# Changing a minibinder against a YkgJ family protein, residue by residue

The target was a YkgJ family cysteine cluster protein from Gammaproteobacteria.

Target sequence: MIASDKDPTKTQGEALCKSCGLCCYAFHNLGLIADEEERNIVEAFGGKLFTNASGALSFSQPCPAYRGLCTVHPGHPASCQSYQCKLLKRVLQGGIPPEEALEVVTKLKVEVALIDSALKKTMGERIEIVDDYIANFLSQADDDKRMGNPELLLHFGVYKHMRKRYFDLSD

Starting minibinder sequence: SEEFEILKAIKKTAEELTGKKDKKDVLDILLAMINSDDDDEFINLLKRRAKSKKFSPEAKLMFRLLLRLFELEKEEEERRKRRR

Predicted structure:
């Protein structure tokens, strides 16, 4: 775990990542399992294994070890320990204060809670990652349902923007 | 932060769009935001709509607020590049 070995910024990054969990239950993540040790860890916390489209061993999201925080941290798989989302990279590089990064995490979790609340009646309790929950609603909803709930579309847009702005590694 | 103040303004502006004729155009933009993979194309769409006189002040404000969110990301990227 790189952050804990070097300085207080790395310790703050570890604490942020432990409590965040968005890449475990909200965003698409590869969930790669690189070796037998990682497989054993994942199976021990109840992760569901599968072979992904590229032929690599992965485990399904949402991660069952996430329960408001990562309950297997710091013993979580080495691949999870090495993964750095955009927000974590910025914290580790001094590009965003850790307290501001925590505010980002908190606000996005509030958006997820609002999405969950708004969709519960239509979709049932969310069992998939948030990205899929939104996509599933949009694929099932006719135009009347999409246009009849403008606040919900706003929450989707805010969620997607914050994900892209603060977390996605693309571009 | 400025981003969170913009997000608050977006939510307030969406409430003010209730009953407005061009609410559907704003909802179409939000749907495009959700579905778009090309930020430059989406930004150009926002710029064109924010300048158009056929939209209400509330709709144009929404387009400008959304545009400002994307501008903040670009400013942050430029700051990061200068520190390196």
């Amino acid at each position: 775990m790189i952050a804990s070995d070097k300085d207080p910024t790395k310790t703050q990054g570890e604490a942020l990542c432990k409590s965040c969990g968005l890449c475990c239950y909200a965003f698409h993540n590869l969930g790669l399992i690189a070796d037998e040790e990682e497989r054993n860890i994942v199976e021990a916390f109840g992760g569901k294994l599968f072979t992904n489209a590229s032929g690599a061993l992965s485990f399904s999201q949402p991660c069952p070890a996430y329960r408001g925080l990562c309950t297997v941290h710091p013993g979580h798989p080495a691949s999870c320990q090495s993964y750095q989302c955009k927000l974590l990279k910025r914290v580790l590089q001094g590009g965003i204060p850790p307290e501001e990064a925590l505010e980002v995490v908190t606000k996005l979790k509030v958006e997820v809670a609002l999405i969950d609340s708004a969709l519960k009646k239509t979709m049932g309790e969310r069992i998939e990652i948030v990205d899929d929950y939104i996509a599933n609603f949009l694929s099932q909803a006719d135009d009347d349902k999409r246009m009849g709930n403008p606040e919900l579309l706003l929450h989707f847009g805010v969620y997607k923007h914050m994900r892209k702005r603060y977390f996605d590694l693309s571009d | 932060s400025e981003e969170f103040e913009i997000l608050k303004a977006i939510k307030k502006t969406a409430e003010e769009l209730t009953g407005k004729k061009d609410k559907k155009d704003v909802l179409d933009i939000l749907l495009a935001m959700i579905n778009s993979d090309d930020d430059d194309e989406f930004i150009n769409l926002l710029k064109r709509r924010a300048k158009s006189k056929k939209f209400s002040p509330e709709a144009k404000l929404m387009f400008r607020l959304l545009l400002r969110l994307f501008e903040l990301e670009k400013e942050e990227e430029e700051r990061r590049k200068r520190r390196r």

All structures and shifts in binding described here came from computational modelling of the interface, and none was measured.

## Trial 1: I34Q

I34, in the binder's second helix, rested against target F156. Swapping in glutamine was predicted to leave a weaker binder. The variant could not be placed reliably, but a polar amide was probably a poor partner for an aromatic ring. The parent sequence, meaning the best design so far, was kept.

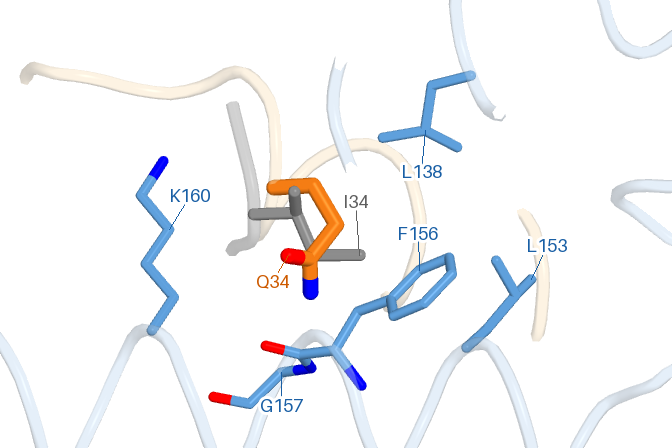
I34Q near target L138, L153, F156 and K160, with the old side chain gray, the new one orange and target residues blue. These views use one predicted model apiece and draw its polar contacts as dashes; only those that persist from model to model count as bonds in the text.

## Trial 2: E3D

E3, in the binder's first helix, formed a salt bridge with target R165 and hydrogen bonds with H161 and Y166. Following the change to aspartate, predicted affinity stayed near that of the parent sequence, which was retained.

D3 lost the bond to H161 but kept the other two links, while binder S36 and D37 engaged target K160. Keeping the negative charge apparently sufficed, perhaps helped by those gains.

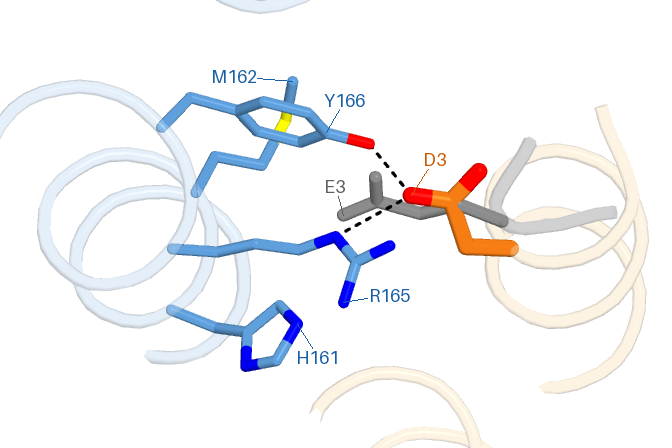
E3D beside target H161, M162, R165 and Y166.

## Trial 3: K11V

Valine replaced K11, a first-helix residue that formed a salt bridge with target E111. The change weakened computed binding and was dropped. No dependable pose emerged, though the loss of the charge pair was a plausible cause.

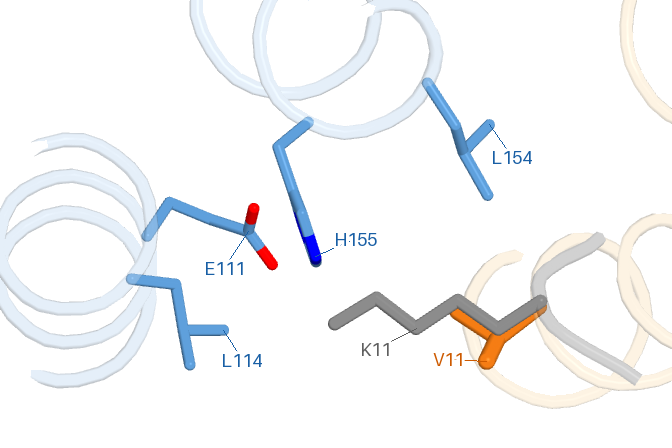
K11V laid onto the earlier design's pose, with target E111, L114, L154 and H155.

## Trial 4: L30T

Binder L30, in the second helix, lay against target L154. Bearing threonine there, the binder was predicted to bind less strongly, so leucine stayed. The variant's placement was uncertain, but a shorter, more polar side chain would probably cover the target's leucine less well.

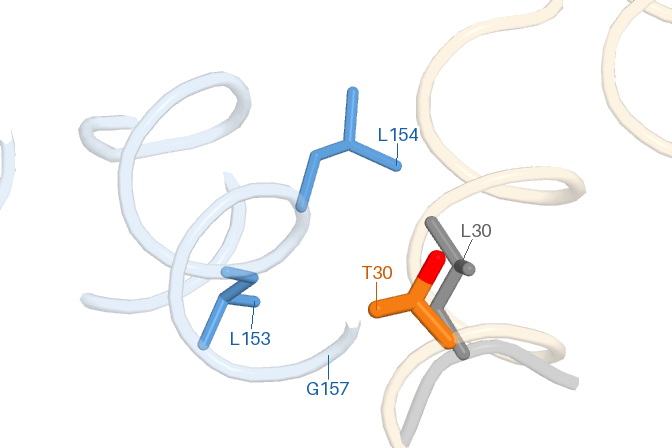
L30T next to target L153, L154 and G157.

## Trial 5: K11A

Binder K11, the partner of target E111, was changed to alanine. In silico, this lowered affinity, and lysine was kept. The complex could not be modelled with confidence. Alanine and valine differ in shape and helix preference but both lack charge, which pointed to the missing salt bridge.

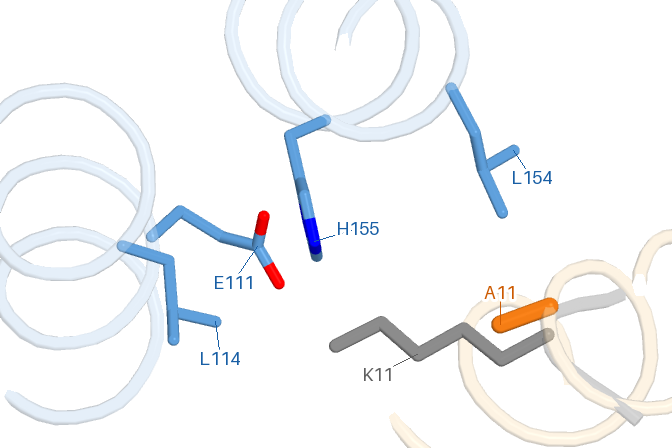
K11A overlaid on the earlier design's pose, with target E111, L114, L154 and H155.

## Trial 6: T13L

T13, in the binder's first helix, had no consistent contact with the target. Swapping in leucine gave a stronger predicted binder, which became the parent sequence.

L13 made no lasting contact either. Elsewhere, binder T18 met target P150, and binder S36 gained a backbone hydrogen bond with target K160. One like-charge pairing disappeared (binder R80, target K86) and another appeared (binder E15, target E151). Leucine favors helices more than threonine does, so it may have helped indirectly by steadying the fold.

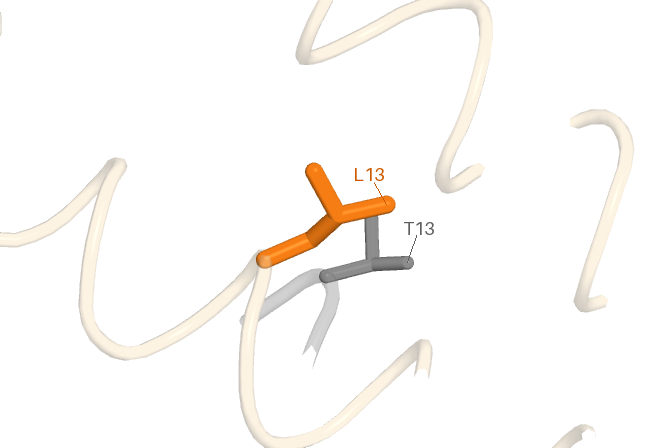
T13L, with no target residue near enough to be drawn.

## Trial 7: L31A

Binder L31, in the second helix, leaned on target L153. With alanine in its place, predicted affinity fell below that of the parent sequence, and the change was discarded. A31 only grazed L153, suggesting that a methyl group was too short for this hydrophobic contact.

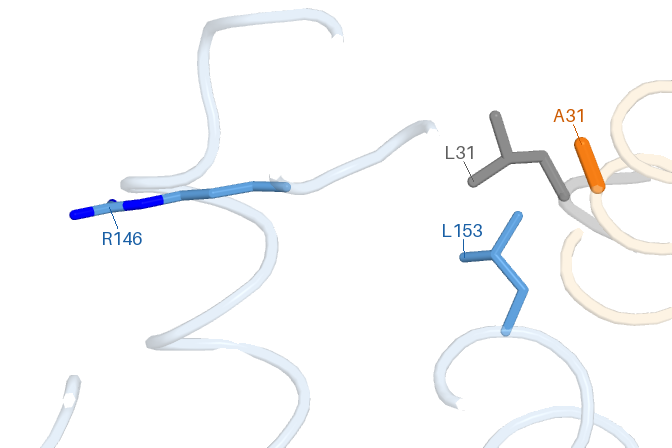
L31A alongside target R146 and L153.

## Trial 8: S36Q

Glutamine replaced S36, a binder loop residue with a backbone hydrogen bond to target K160. This left computed binding about as it was, and the change was not adopted. Q36 kept the bond, although binder E73 lost contact with target R165. A backbone interaction presumably depended little on the side chain.

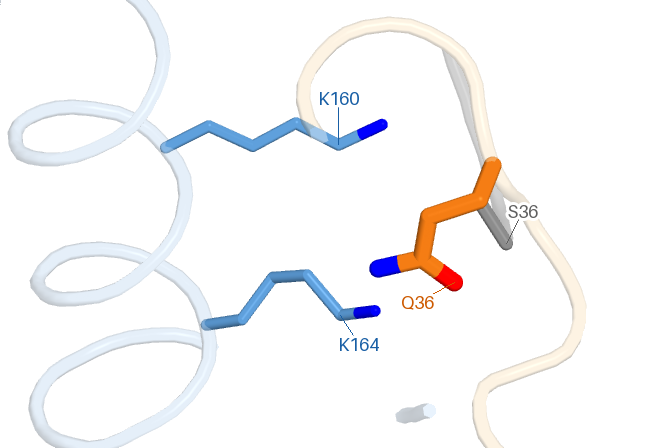
S36Q near target K160 and K164.

## Trial 9: I34M

In the current parent sequence, I34 touched target L153 and F156 and shared a backbone hydrogen bond with K160. Bearing methionine, the binder was predicted to bind far less strongly, so isoleucine stayed.

There was no trustworthy pose to inspect. Since both glutamine and nonpolar methionine had fared poorly, the site probably needed isoleucine's compact, branched shape as well as its hydrophobicity.

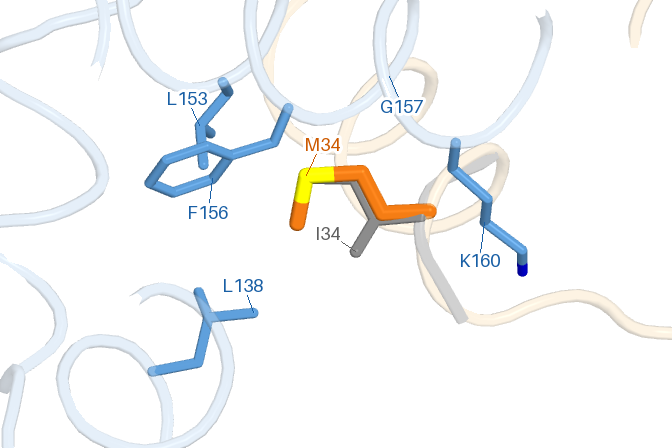
I34M among target L138, L153, F156 and K160.

## Trial 10: L69S

L69, in the binder's fourth helix, sat against target H161. In silico, serine there lowered affinity sharply and was rejected.

S69 hydrogen-bonded to H161, and binder A14 reached target L154, but binder F4 and L7 lost their contacts with target M162 and V158, respectively. The new polar bond apparently could not make up for lost hydrophobic bulk.

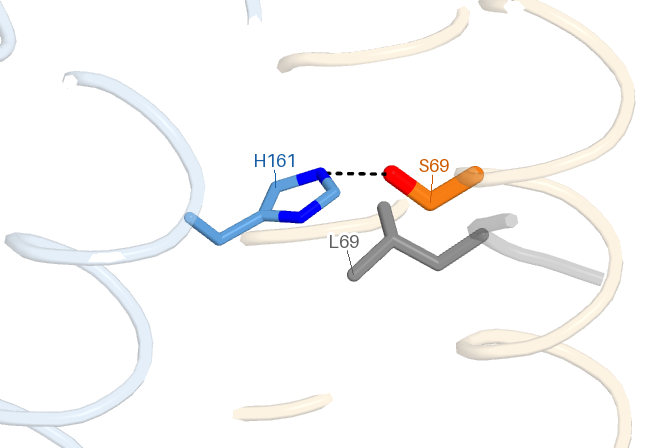
L69S beside target H161.

## Trial 11: K24Y

Binder K24, in the second helix, lay along target M147. Swapping in tyrosine was predicted to leave a much weaker binder, and the parent sequence stood. Without a reliable pose, the contacts could not explain the loss. A rigid ring may have fitted poorly where a flexible chain had been.

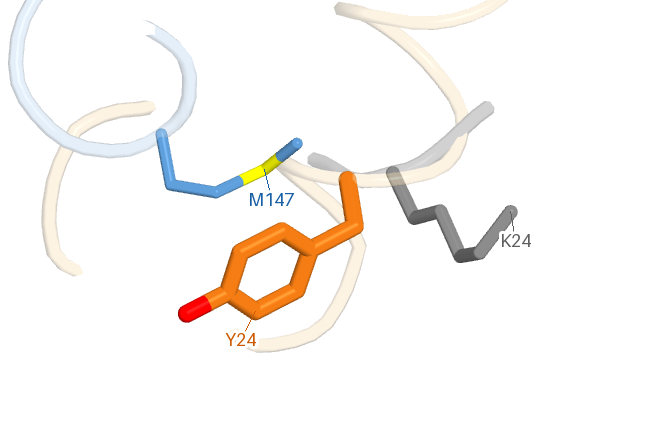
K24Y next to target M147.

## Trial 12: D39F

D39, in the binder's third helix, formed a salt bridge with target K164. Following the change to phenylalanine, predicted affinity dropped far below that of the parent sequence, so aspartate was kept.

Binder F39 and F70 both settled against target H161, while binder E3 lost its links to target H161 and R165. The ring probably cost both the local salt bridge and the polar contacts nearby.

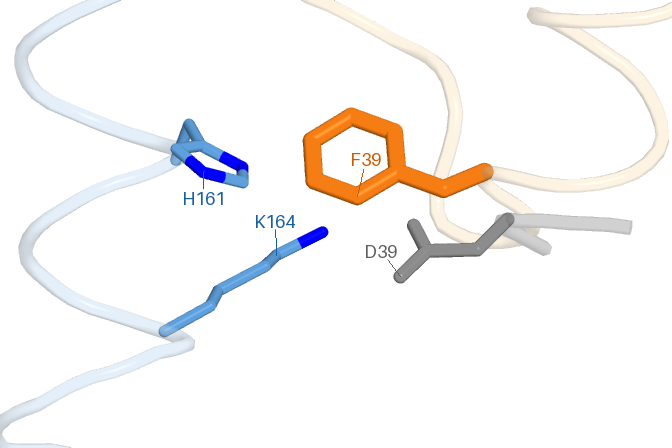
D39F with target H161 and K164.

## Trial 13: F70V

Valine replaced F70, a fourth-helix residue that only brushed target H161. The change greatly weakened computed binding and was dropped. The variant had no dependable pose, and so light a contact hardly explained the loss. The ring may have supported the binder's own fold.

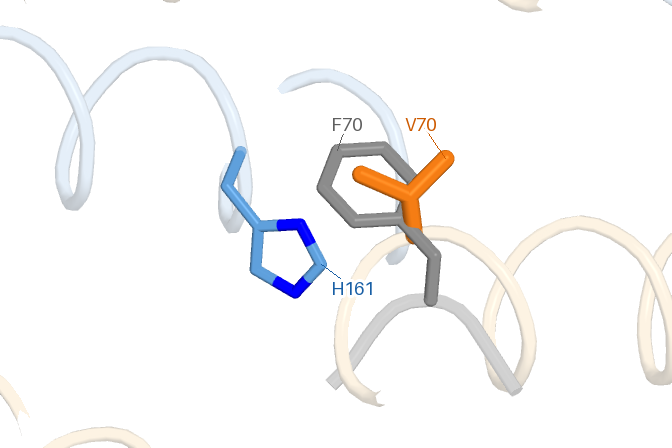
F70V near target H161.

## Trial 14: F70Q

Binder F70, with its glancing contact to target H161, was next changed to glutamine. Bearing this substitution, the binder was predicted to bind less strongly, and phenylalanine stayed.

Q70 had no consistent target partner. Both replacements suggested a structural role for the ring, with glutamine perhaps costing less because it suits a helix better than valine does.

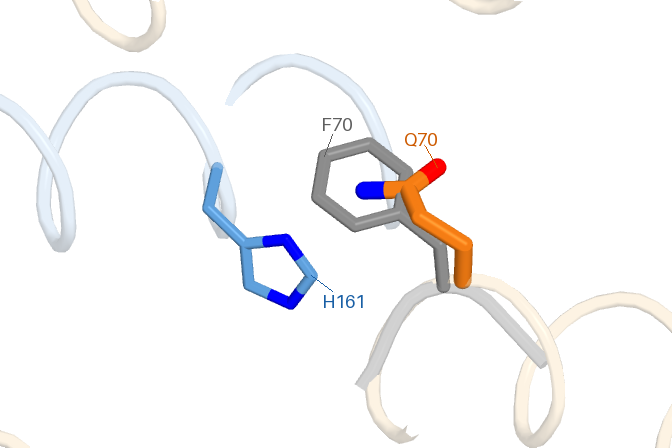
F70Q near target H161.

## Trial 15: L27A

Binder L27, in the second helix, touched target M147, P150 and L153. In silico, alanine there raised affinity, and L27A joined T13L in the parent sequence.

A27 kept only the M147 contact. However, binder D28 also reached M147, binder A14 met target L154, and binder K24 formed a salt bridge with target D144, while binder F4 left target M162. The smaller side chain may have let the surrounding helices seat more closely.

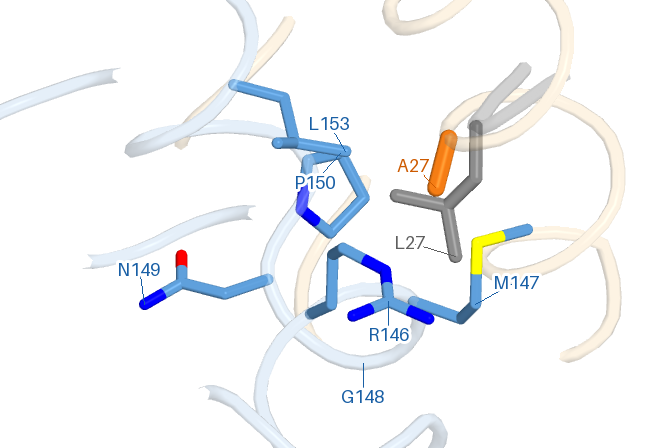
L27A facing target R146, M147, P150 and L153.

## Trial 16: D37K

D37, in a binder loop, made only faint contact with target K160 and K164. Swapping in lysine was predicted to leave an about equally good binder, and the change was not carried forward. K37 found no regular partner, while binder F4 regained target M162. Tolerance of a charge reversal suggested that this side chain contributed little in that pose.

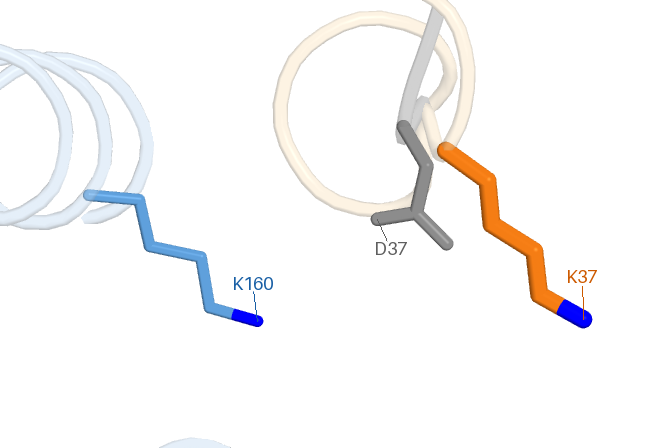
D37K beside target K160.

## Trial 17: L69F

Binder L69, still resting on target H161, was changed to phenylalanine. Predicted affinity increased over the parent sequence, and L69F was added to it.

The binder shifted on the target, bringing F69 against target V158. Binder E3 left target R165 and Y166 for a salt bridge with K107. Binder K11 lay against target E151, though also near the like charge of target K121. Together with the serine result, this suggested that position 69 favored a large hydrophobic group, although the gain could have come from the wider rearrangement.

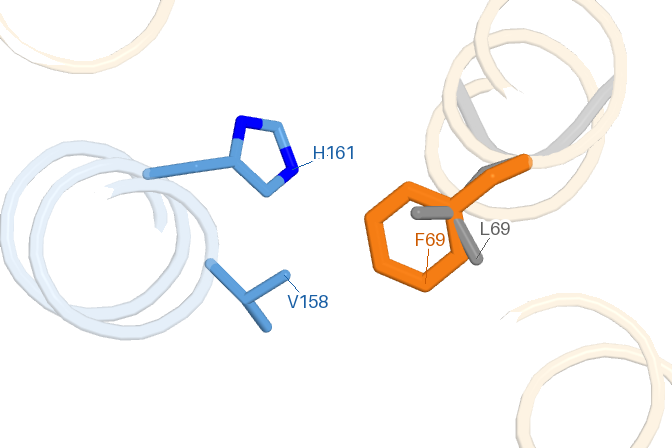
L69F with target V158 and H161, the old binder laid onto the new pose.

## Trial 18: K11A

Alanine was tried again at binder K11, which now formed a salt bridge with target E151 and sat close to target K121. The change left computed binding essentially as it was and was not adopted.

A11 just skimmed target L154. Removing the lysine probably removed an attraction and a repulsion together, which could explain why a change that had been costly in the starting design was neutral here.

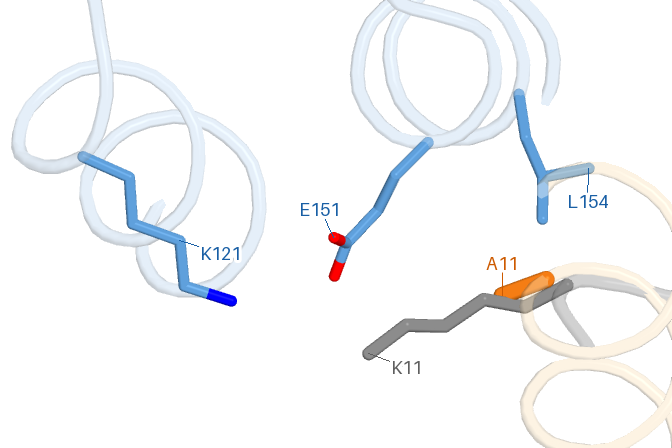
K11A near target K121, E151 and L154.

## The final design: T13L/L27A/L69F

The best design carried T13L/L27A/L69F. It was predicted to bind far more strongly than the starting design, and its interface was modelled with confidence.

Final sequence: SEEFEILKAIKKLAEELTGKKDKKDVADILLAMINSDDDDEFINLLKRRAKSKKFSPEAKLMFRLLLRFFELEKEEEERRKRRR

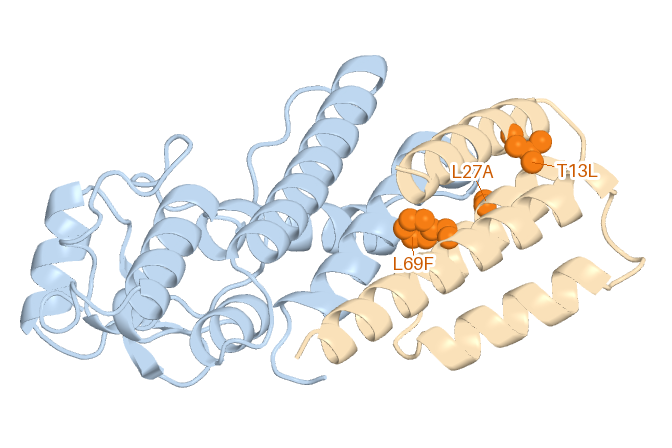
The whole final complex, with the target pale blue, the binder pale orange and the T13L/L27A/L69F side chains as orange spheres.

## What the target wanted from a binder

The predictions favored hydrophobic cover over the target's helical stretch from P150 to V158. Binder L30, L31 and I34 supplied much of it, with leucine preferred at the first two and branched isoleucine at the third, while F69 covered target V158. Size had to suit the site: small alanine did better at binder position 27, facing target M147, and flexible lysine outperformed tyrosine at 24. Binder L13 and F70 were favored despite little direct contact when tested, possibly because they supported the fold.

Around this patch, the predictions favored an acid at binder position 39, near target K164 and R165. Either acid served at position 3 in the starting design, the value of lysine at 11 appeared to depend on the pose, and loop positions 36 and 37 tolerated the changes tried. The changes to avoid were smaller or polar side chains at binder positions 30, 31, 69 and 70, long flexible ones at 34, and aromatic rings at 24 and 39.